# Tuning a minibinder for a VapC family toxin

The target is a VapC family toxin of a type II toxin-antitoxin system, from Bacteria candidate phyla.

Target sequence: MKKYFIDTNYFLRFFLKEEKKQFDIIYSLFQKGINKEVKLFTSVVVFFEIYWVLSSFYKKKKNKIIEFLKKILKLNFIEFENRLILEEAVNFFQKFNLDLEDCYNLAYAKLKKANQFATFDQILNKLSAENLR

The site combines a largely hydrophobic helical patch, including the target's Trp52, Val53 and Phe57, with charged neighbours such as Arg13, Glu19, Glu49 and Glu101. The binder has 92 residues and faces it with two helices.

Starting binder: SMSREEELRERIREIEERYEPIRQRYQKVYKRLQEADERLEAHEKAGDEEGAEKDREEIAELEEQRDEIFREFLKLAREDRALKRELKEVSS

This is the structural model for those sequences.
Amino acid sequence: MKKYFIDTNYFLRFFLKEEKKQFDIIYSLFQKGINKEVKLFTSVVVFFEIYWVLSSFYKKKKNKIIEFLKKILKLNFIEFENRLILEEAVNFFQKFNLDLEDCYNLAYAKLKKANQFATFDQILNKLSAENLR
Amino acid sequence: SMSREEELRERIREIEERYEPIRQRYQKVYKRLQEADERLEAHEKAGDEEGAEKDREEIAELEEQRDEIFREFLKLAREDRALKRELKEVSS
């Protein structure tokens, strides 16, 4: 069974639908993944690149970015590196005034049962103290 | 002389000022792609295979340009992310 790493552009072109030709190519590959004819997977790096592109390139508001990231994580036929941690990171991103990377680290620390963050960031220090017990 | 915090903020600002020009270049290429796709469809419907092939060549060139522009953005965004993380460490 062929395995495909899905890069940042595939997610963006699929959901933004800016170019019909690329969308159709991606849709066809995703259907093969749904039908288990191929294996599809991606990385945490790709997930963060999507966040940066949406915020800085497309200038999307936070609520639209959250909506987009949740849609990506619902693609159950694509294996995500640390999917459960990413889901919790998006929940923290919705709740807190933190960037997504800090939300991911908070979610990861919580999963690993860390007692506190060793950080000089006072906002993150306070939020970790409140959320890691 | 500048503190490390001031140096990081200035470098971040310089990178972020580059995003708008890159986005504008991307929008222009995207618009040209849409126009080329429309011409290709019209040539195919008319049975003008020579025109259609010329359009396909133009589309391929524009797609390459779009991908290069997007890669340029991602390189800057990675640098921006790294600088912002360092800034948080030194400004705490």

All structures here are computer models, and every outcome is predicted from them, not measured. Each mutant is compared with the parent, the best design so far.

## Tyr30Phe + Phe70Arg

How does Tyr30Phe + Phe70Arg alter recognition of the target?

Prediction: Recognition is about the same. Without its hydroxyl, binder residue 30 loses a hydrogen bond to the target's Glu18 backbone. Arg70 gives up packing against the target's Asn9 and Leu12, but keeps Val53 and hydrogen-bonds to Tyr58. Gains may offset losses, and the parent stays.

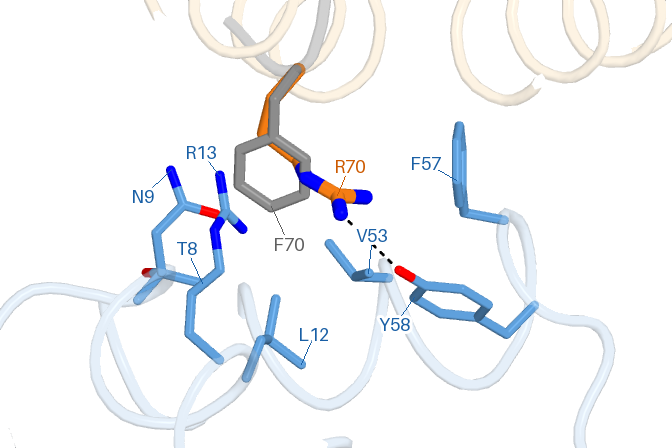
Phe70Arg near the target's Leu12, Val53 and Tyr58, with the old side chain gray, the new one orange and target residues blue. Only one of the repeated predictions is pictured each time, with dashes for its possible hydrogen bonds; some don't hold up in repeat predictions, and the text doesn't count them.

## Arg78Phe

Does Arg78Phe tend to improve or spoil binding?

Prediction: It seems to do neither. The binder trades a salt bridge with the target's Glu49 for aromatic packing against Trp52, apparently an even exchange. Arg78 is retained.

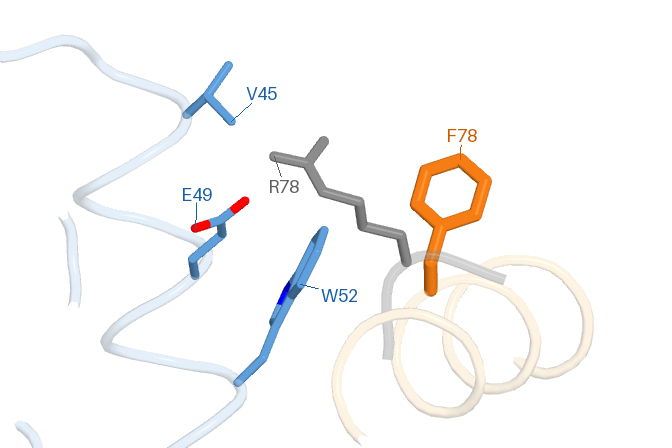
Arg78Phe beside the target's Glu49 and Trp52.

## Leu33Val

What happens to affinity with Leu33Val?

Prediction: Affinity holds steady. The binder's Leu33 only grazes the target's Glu19, so shortening it probably costs little. Binder Tyr26 also loses its hydrogen bond to the target's Glu18, without evident penalty. The parent stands.

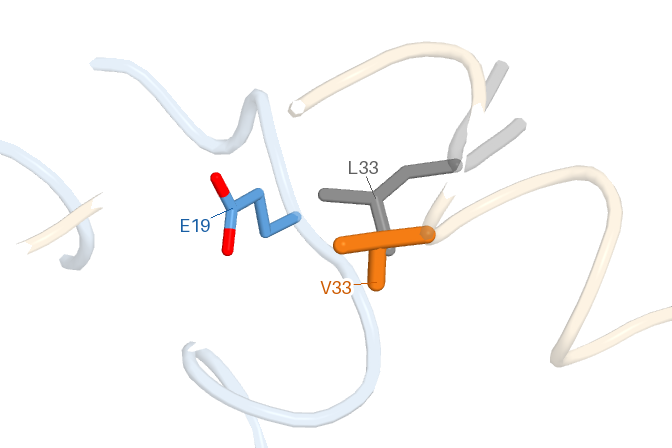
Leu33Val near the target's Glu19.

## Tyr26Val + Arg78Asn

What does Tyr26Val + Arg78Asn do to recognition?

Prediction: Recognition worsens, and the mutant cannot be placed reliably. In the parent, Tyr26 lies against the target's Phe57 and hydrogen-bonds to Glu18, while Arg78 pairs with the target's Glu49. The shorter replacements may fail to reach these partners.

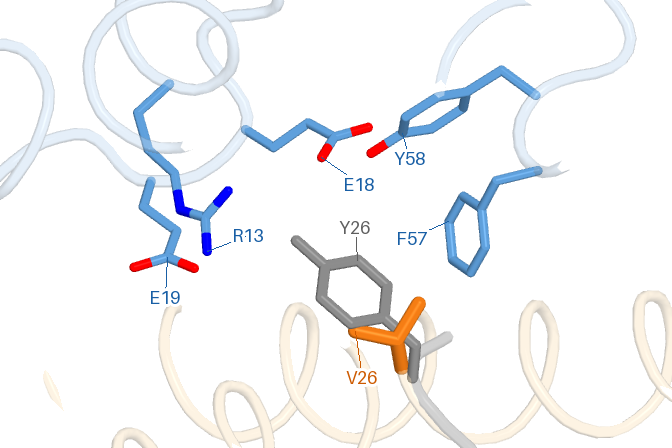
Tyr26Val with the target's Glu18 and Phe57.

## Tyr26Leu + Glu63Lys + Phe70Tyr

Is Tyr26Leu + Glu63Lys + Phe70Tyr likely to help or hinder binding?

Prediction: It tends to hinder it, leaving the binding geometry uncertain. Binder Lys63 should remove a repulsion with the target's Glu19. However, position 26 again loses the ring that meets the target's Phe57, and Tyr70 brings a hydroxyl to a largely nonpolar contact. Either could be costly.

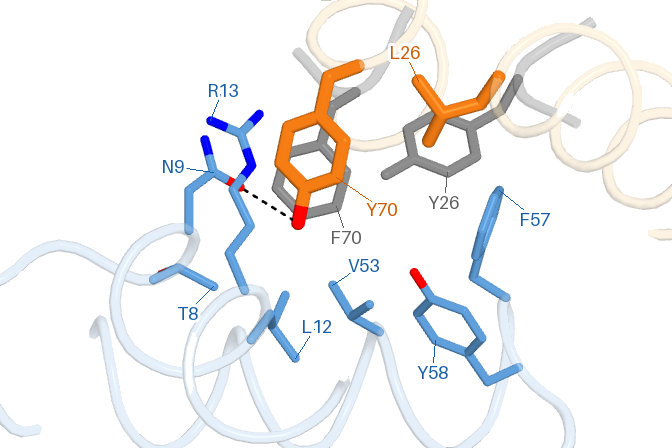
Phe70Tyr and Tyr26Leu around the target's Leu12, Val53 and Phe57.

## Arg23Tyr + Phe70Gln + Asp80Met

How does affinity respond to Arg23Tyr + Phe70Gln + Asp80Met?

Prediction: Affinity falls, and no dependable arrangement emerges. The parent's Arg23 rests on the target's Phe57, and its Phe70 on Asn9, Leu12 and Val53. Its Asp80 has no lasting contact, so suspicion falls mainly on the other two mutations.

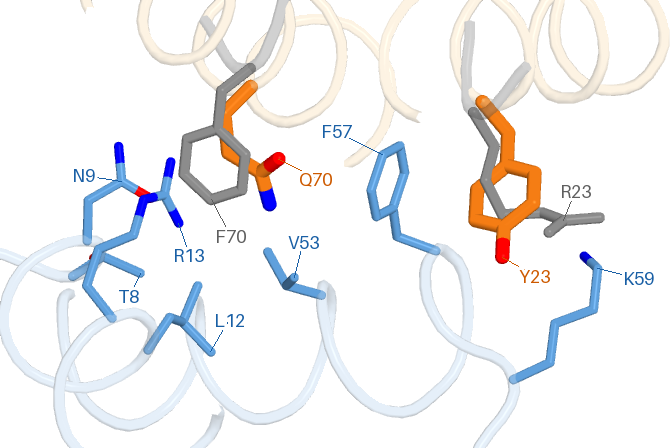
Phe70Gln and Arg23Tyr near the target's Val53, Phe57 and Lys59.

## Arg23Met + Arg85Ala

How is recognition affected by Arg23Met + Arg85Ala?

Prediction: Recognition worsens, with no trustworthy model of the complex. Binder Met23 would remove a positive charge near the target's Lys59, but Ala85 cannot keep the salt bridge to the target's Asp102. Any relief from repulsion seems insufficient.

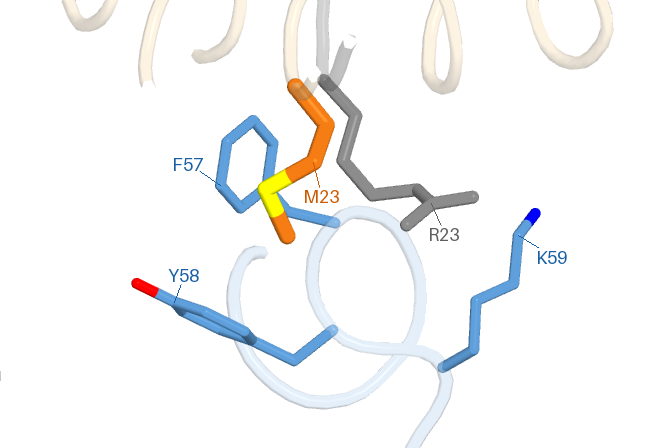
Arg23Met beside the target's Phe57 and Lys59.

## Arg23Gln + Arg81Gln

Does Arg23Gln + Arg81Gln favor binding or spoil it?

Prediction: It tends to spoil it, and the binder's placement is unclear. The parent's Arg81 both leans on the target's Trp52 and pairs with Glu101. Glutamine lacks that reach and charge, though losing binder Arg23 against the target's Phe57 may matter too.

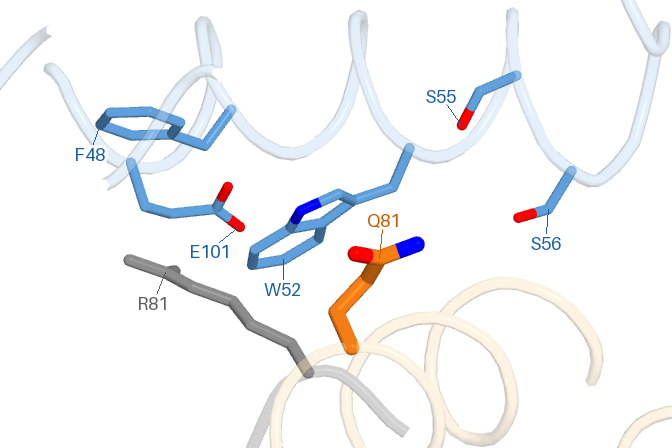
Arg81Gln near the target's Trp52 and Glu101.

## Glu20Asp + Leu74His + Ala77Met

Which way does affinity move with Glu20Asp + Leu74His + Ala77Met?

Prediction: Affinity falls, without a convincing bound structure. The mutations shorten the binder's salt-bridge partner for the target's Lys59, replace a leucine resting on Glu49, and enlarge an alanine beside Trp52. Crowding is plausible, but no single cause is isolated.

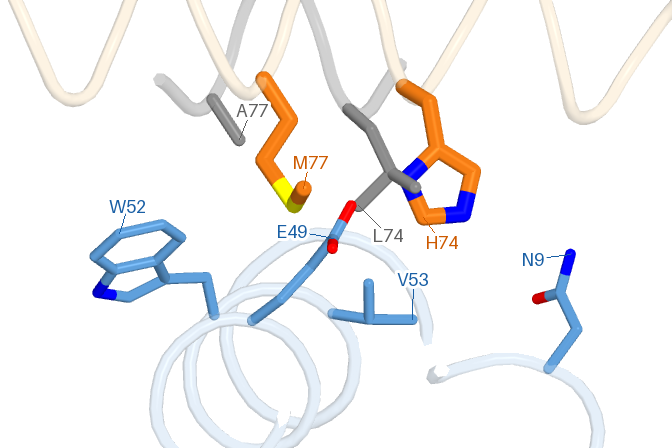
Ala77Met and Leu74His facing the target's Glu49, Trp52 and Val53.

## Ile22Leu + Arg85Lys

How does Ile22Leu + Arg85Lys change recognition?

Prediction: Recognition improves, and this mutant becomes the parent. Binder residue 22 still just brushes the target's Phe57, and Lys85 trades the salt bridge with the target's Asp102 for a glancing contact. These contacts do not explain the gain, although binder Glu63 now hydrogen-bonds to the target's Gln22.

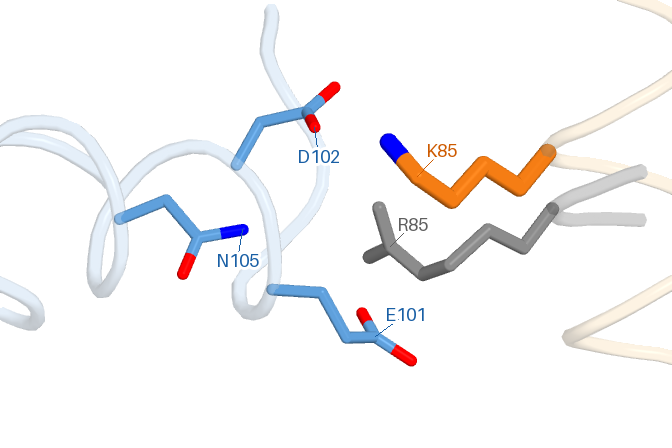
Arg85Lys near the target's Glu101 and Asp102.

## Arg23Glu + Ala77Trp + Arg81Lys

Would Arg23Glu + Ala77Trp + Arg81Lys strengthen or weaken binding?

Prediction: It tends to weaken it greatly, and no reliable fit is found. The parent's Arg23 hydrogen-bonds to the target's Ser56 backbone, which glutamate cannot copy. Binder Trp77 may crowd the target's Trp52, while Lys81 may not reproduce arginine's links to the target's Tyr51, Asp99 and Glu101.

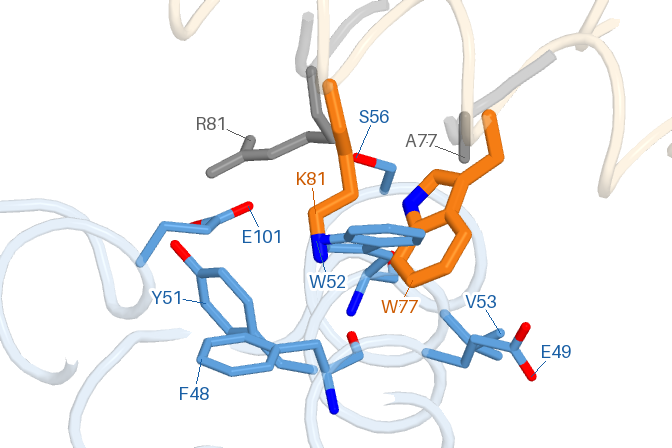
Arg81Lys and Ala77Trp, laid onto the parent's pose, near the target's Tyr51, Trp52 and Glu101.

## Ile59Gln + Leu74Arg

What does Ile59Gln + Leu74Arg do to affinity?

Prediction: Affinity falls. Binder Arg74 gains a salt bridge to the target's Glu49, while Gln59 loses a faint contact with the target's Lys21. Elsewhere, binder Glu63 and Asp67 release the target's Gln22 and Arg13, respectively. A new salt bridge may not repay losses further away.

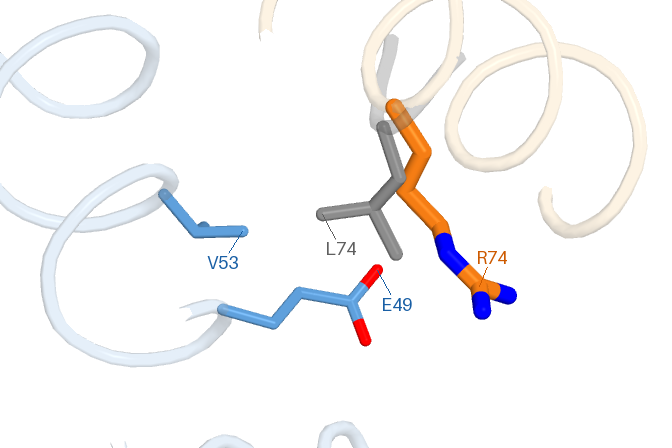
Leu74Arg beside the target's Glu49 and Val53.

## Tyr30Leu

How does Tyr30Leu alter the way the binder recognises the target?

Prediction: Recognition improves, and Leu30 is carried forward. It packs against the target's Glu18 and Glu19, where the parent's tyrosine meets only Glu18. Binder Phe70 also gains contact with the target's Asn9 and Leu12. The smaller side chain may let the helices settle better, even though binder Arg23 and Tyr26 lose hydrogen bonds.

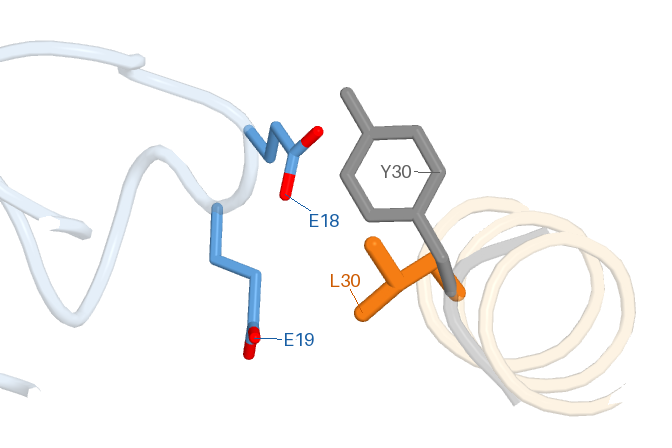
Tyr30Leu with the target's Glu18 and Glu19.

## Tyr19Phe + Phe70Trp + Leu74Ile

Does Tyr19Phe + Phe70Trp + Leu74Ile tend to help or harm binding?

Prediction: It tends to harm it. Binder residues 19 and 70 keep their partners, but Ile74 loses its packing on the target's Glu49, and binder Phe73 leaves the target's Trp52. Tryptophan's bulk or isoleucine's branching may disturb the fit.

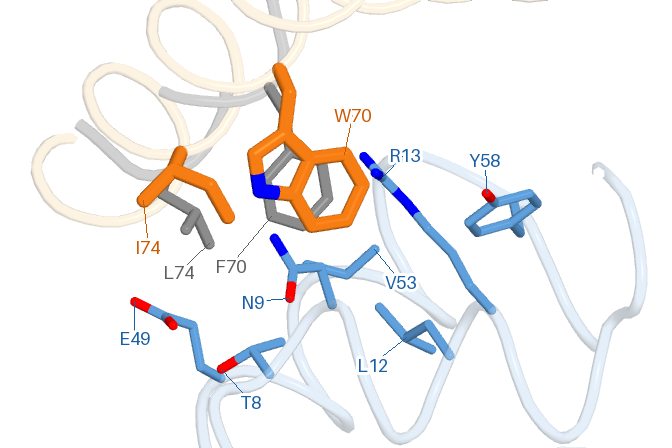
Phe70Trp and Leu74Ile near the target's Leu12, Glu49 and Val53.

## Phe70Trp + Arg81Asn

How does affinity change with Phe70Trp + Arg81Asn?

Prediction: Affinity falls sharply, and the binder shifts on the target. Its Asn81 still touches the target's Trp52, but offers a hydrogen bond to Glu101 in place of salt bridges to Asp99 and Glu101. Binder Trp70 adds bulk without new partners. Both may contribute.

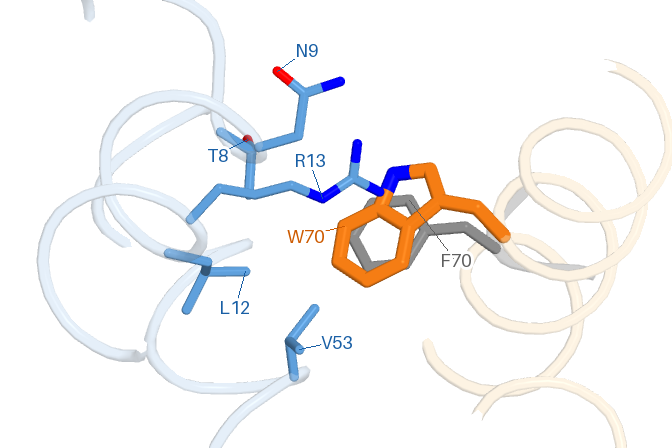
Phe70Trp among the target's Asn9, Leu12 and Val53.

## Tyr19Phe + Gln34Arg + Phe70Met

What becomes of recognition with Tyr19Phe + Gln34Arg + Phe70Met?

Prediction: Recognition improves greatly, and all three mutations enter the parent. Binder Phe19 stays on the target's Ser56, and Arg34 lightly touches the target's Glu18. Met70 exchanges the target's Asn9 and Leu12 for Phe57 while keeping Val53. A flexible nonpolar chain may suit this patch, but the credit cannot be divided.

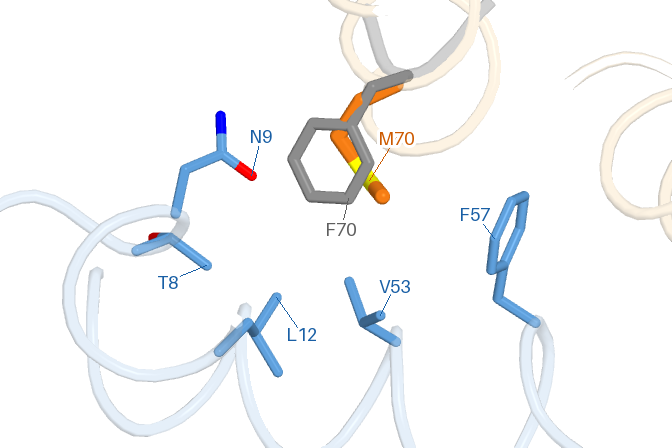
Phe70Met beside the target's Val53 and Phe57.

## Met70Trp + Leu74Ile + Ser91Thr

Is Met70Trp + Leu74Ile + Ser91Thr likely to improve or spoil binding?

Prediction: It tends to spoil it badly, so the parent stays. Binder Trp70 abandons the target's Phe57 for Asn9 and Leu12, and Ile74 only skims the target's Glu49 and Val53. Position 91 has no steady contact either way. Binder Phe73 again leaves the target's Trp52, and Asp67 loses its salt bridge to the target's Arg13, suggesting a poorer fit.

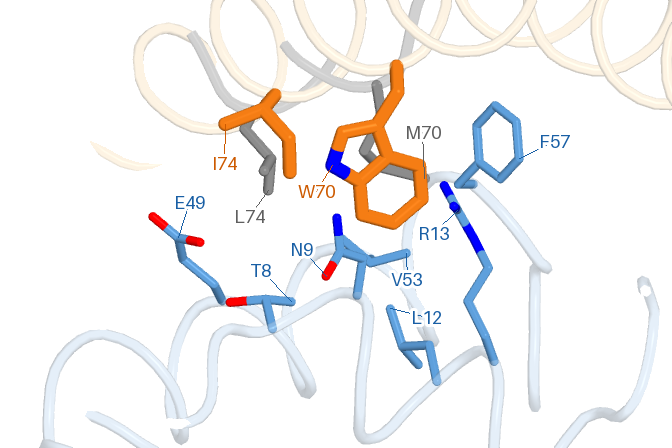
Met70Trp and Leu74Ile near the target's Glu49, Val53 and Phe57.

## What this target wants from a binder

The best design carries Tyr19Phe + Ile22Leu + Tyr30Leu + Gln34Arg + Phe70Met + Arg85Lys. Its interface is modelled with confidence, and it is predicted to bind far better than the starting binder.

Final binder: SMSREEELRERIREIEERFEPLRQRYQKVLKRLREADERLEAHEKAGDEEGAEKDREEIAELEEQRDEIMREFLKLAREDRALKKELKEVSS

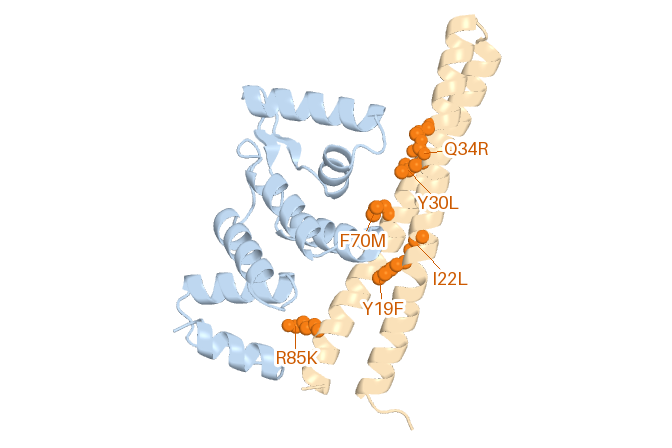
The final complex, with the target pale blue, the binder pale orange and side chains that differ from the start as orange spheres.

The predictions favor a snug nonpolar centre. Binder Met70, Phe73, Leu74 and a small Ala77 cover the target's Trp52, Val53 and Phe57. From the binder's other helix, Arg23 and aromatic Tyr26 also meet the target's Phe57, while leucine suits position 30, against the target's Glu18 and Glu19.

Around this centre, the models favor complementary charges. Binder Arg81 lies on the target's Trp52 and reaches Asp99 and Glu101. Binder Arg66, Asp67 and Lys88 pair with the target's Glu19, Arg13 and Asp102, respectively. Binder position 78 accepts either arginine or phenylalanine.

The predictions argue against tryptophan at binder position 70, enlarging Ala77, and replacing Arg23, Tyr26, Leu74 or Arg81. Each of these changes appears only alongside other mutations, so these cautions are inferences from repeated patterns.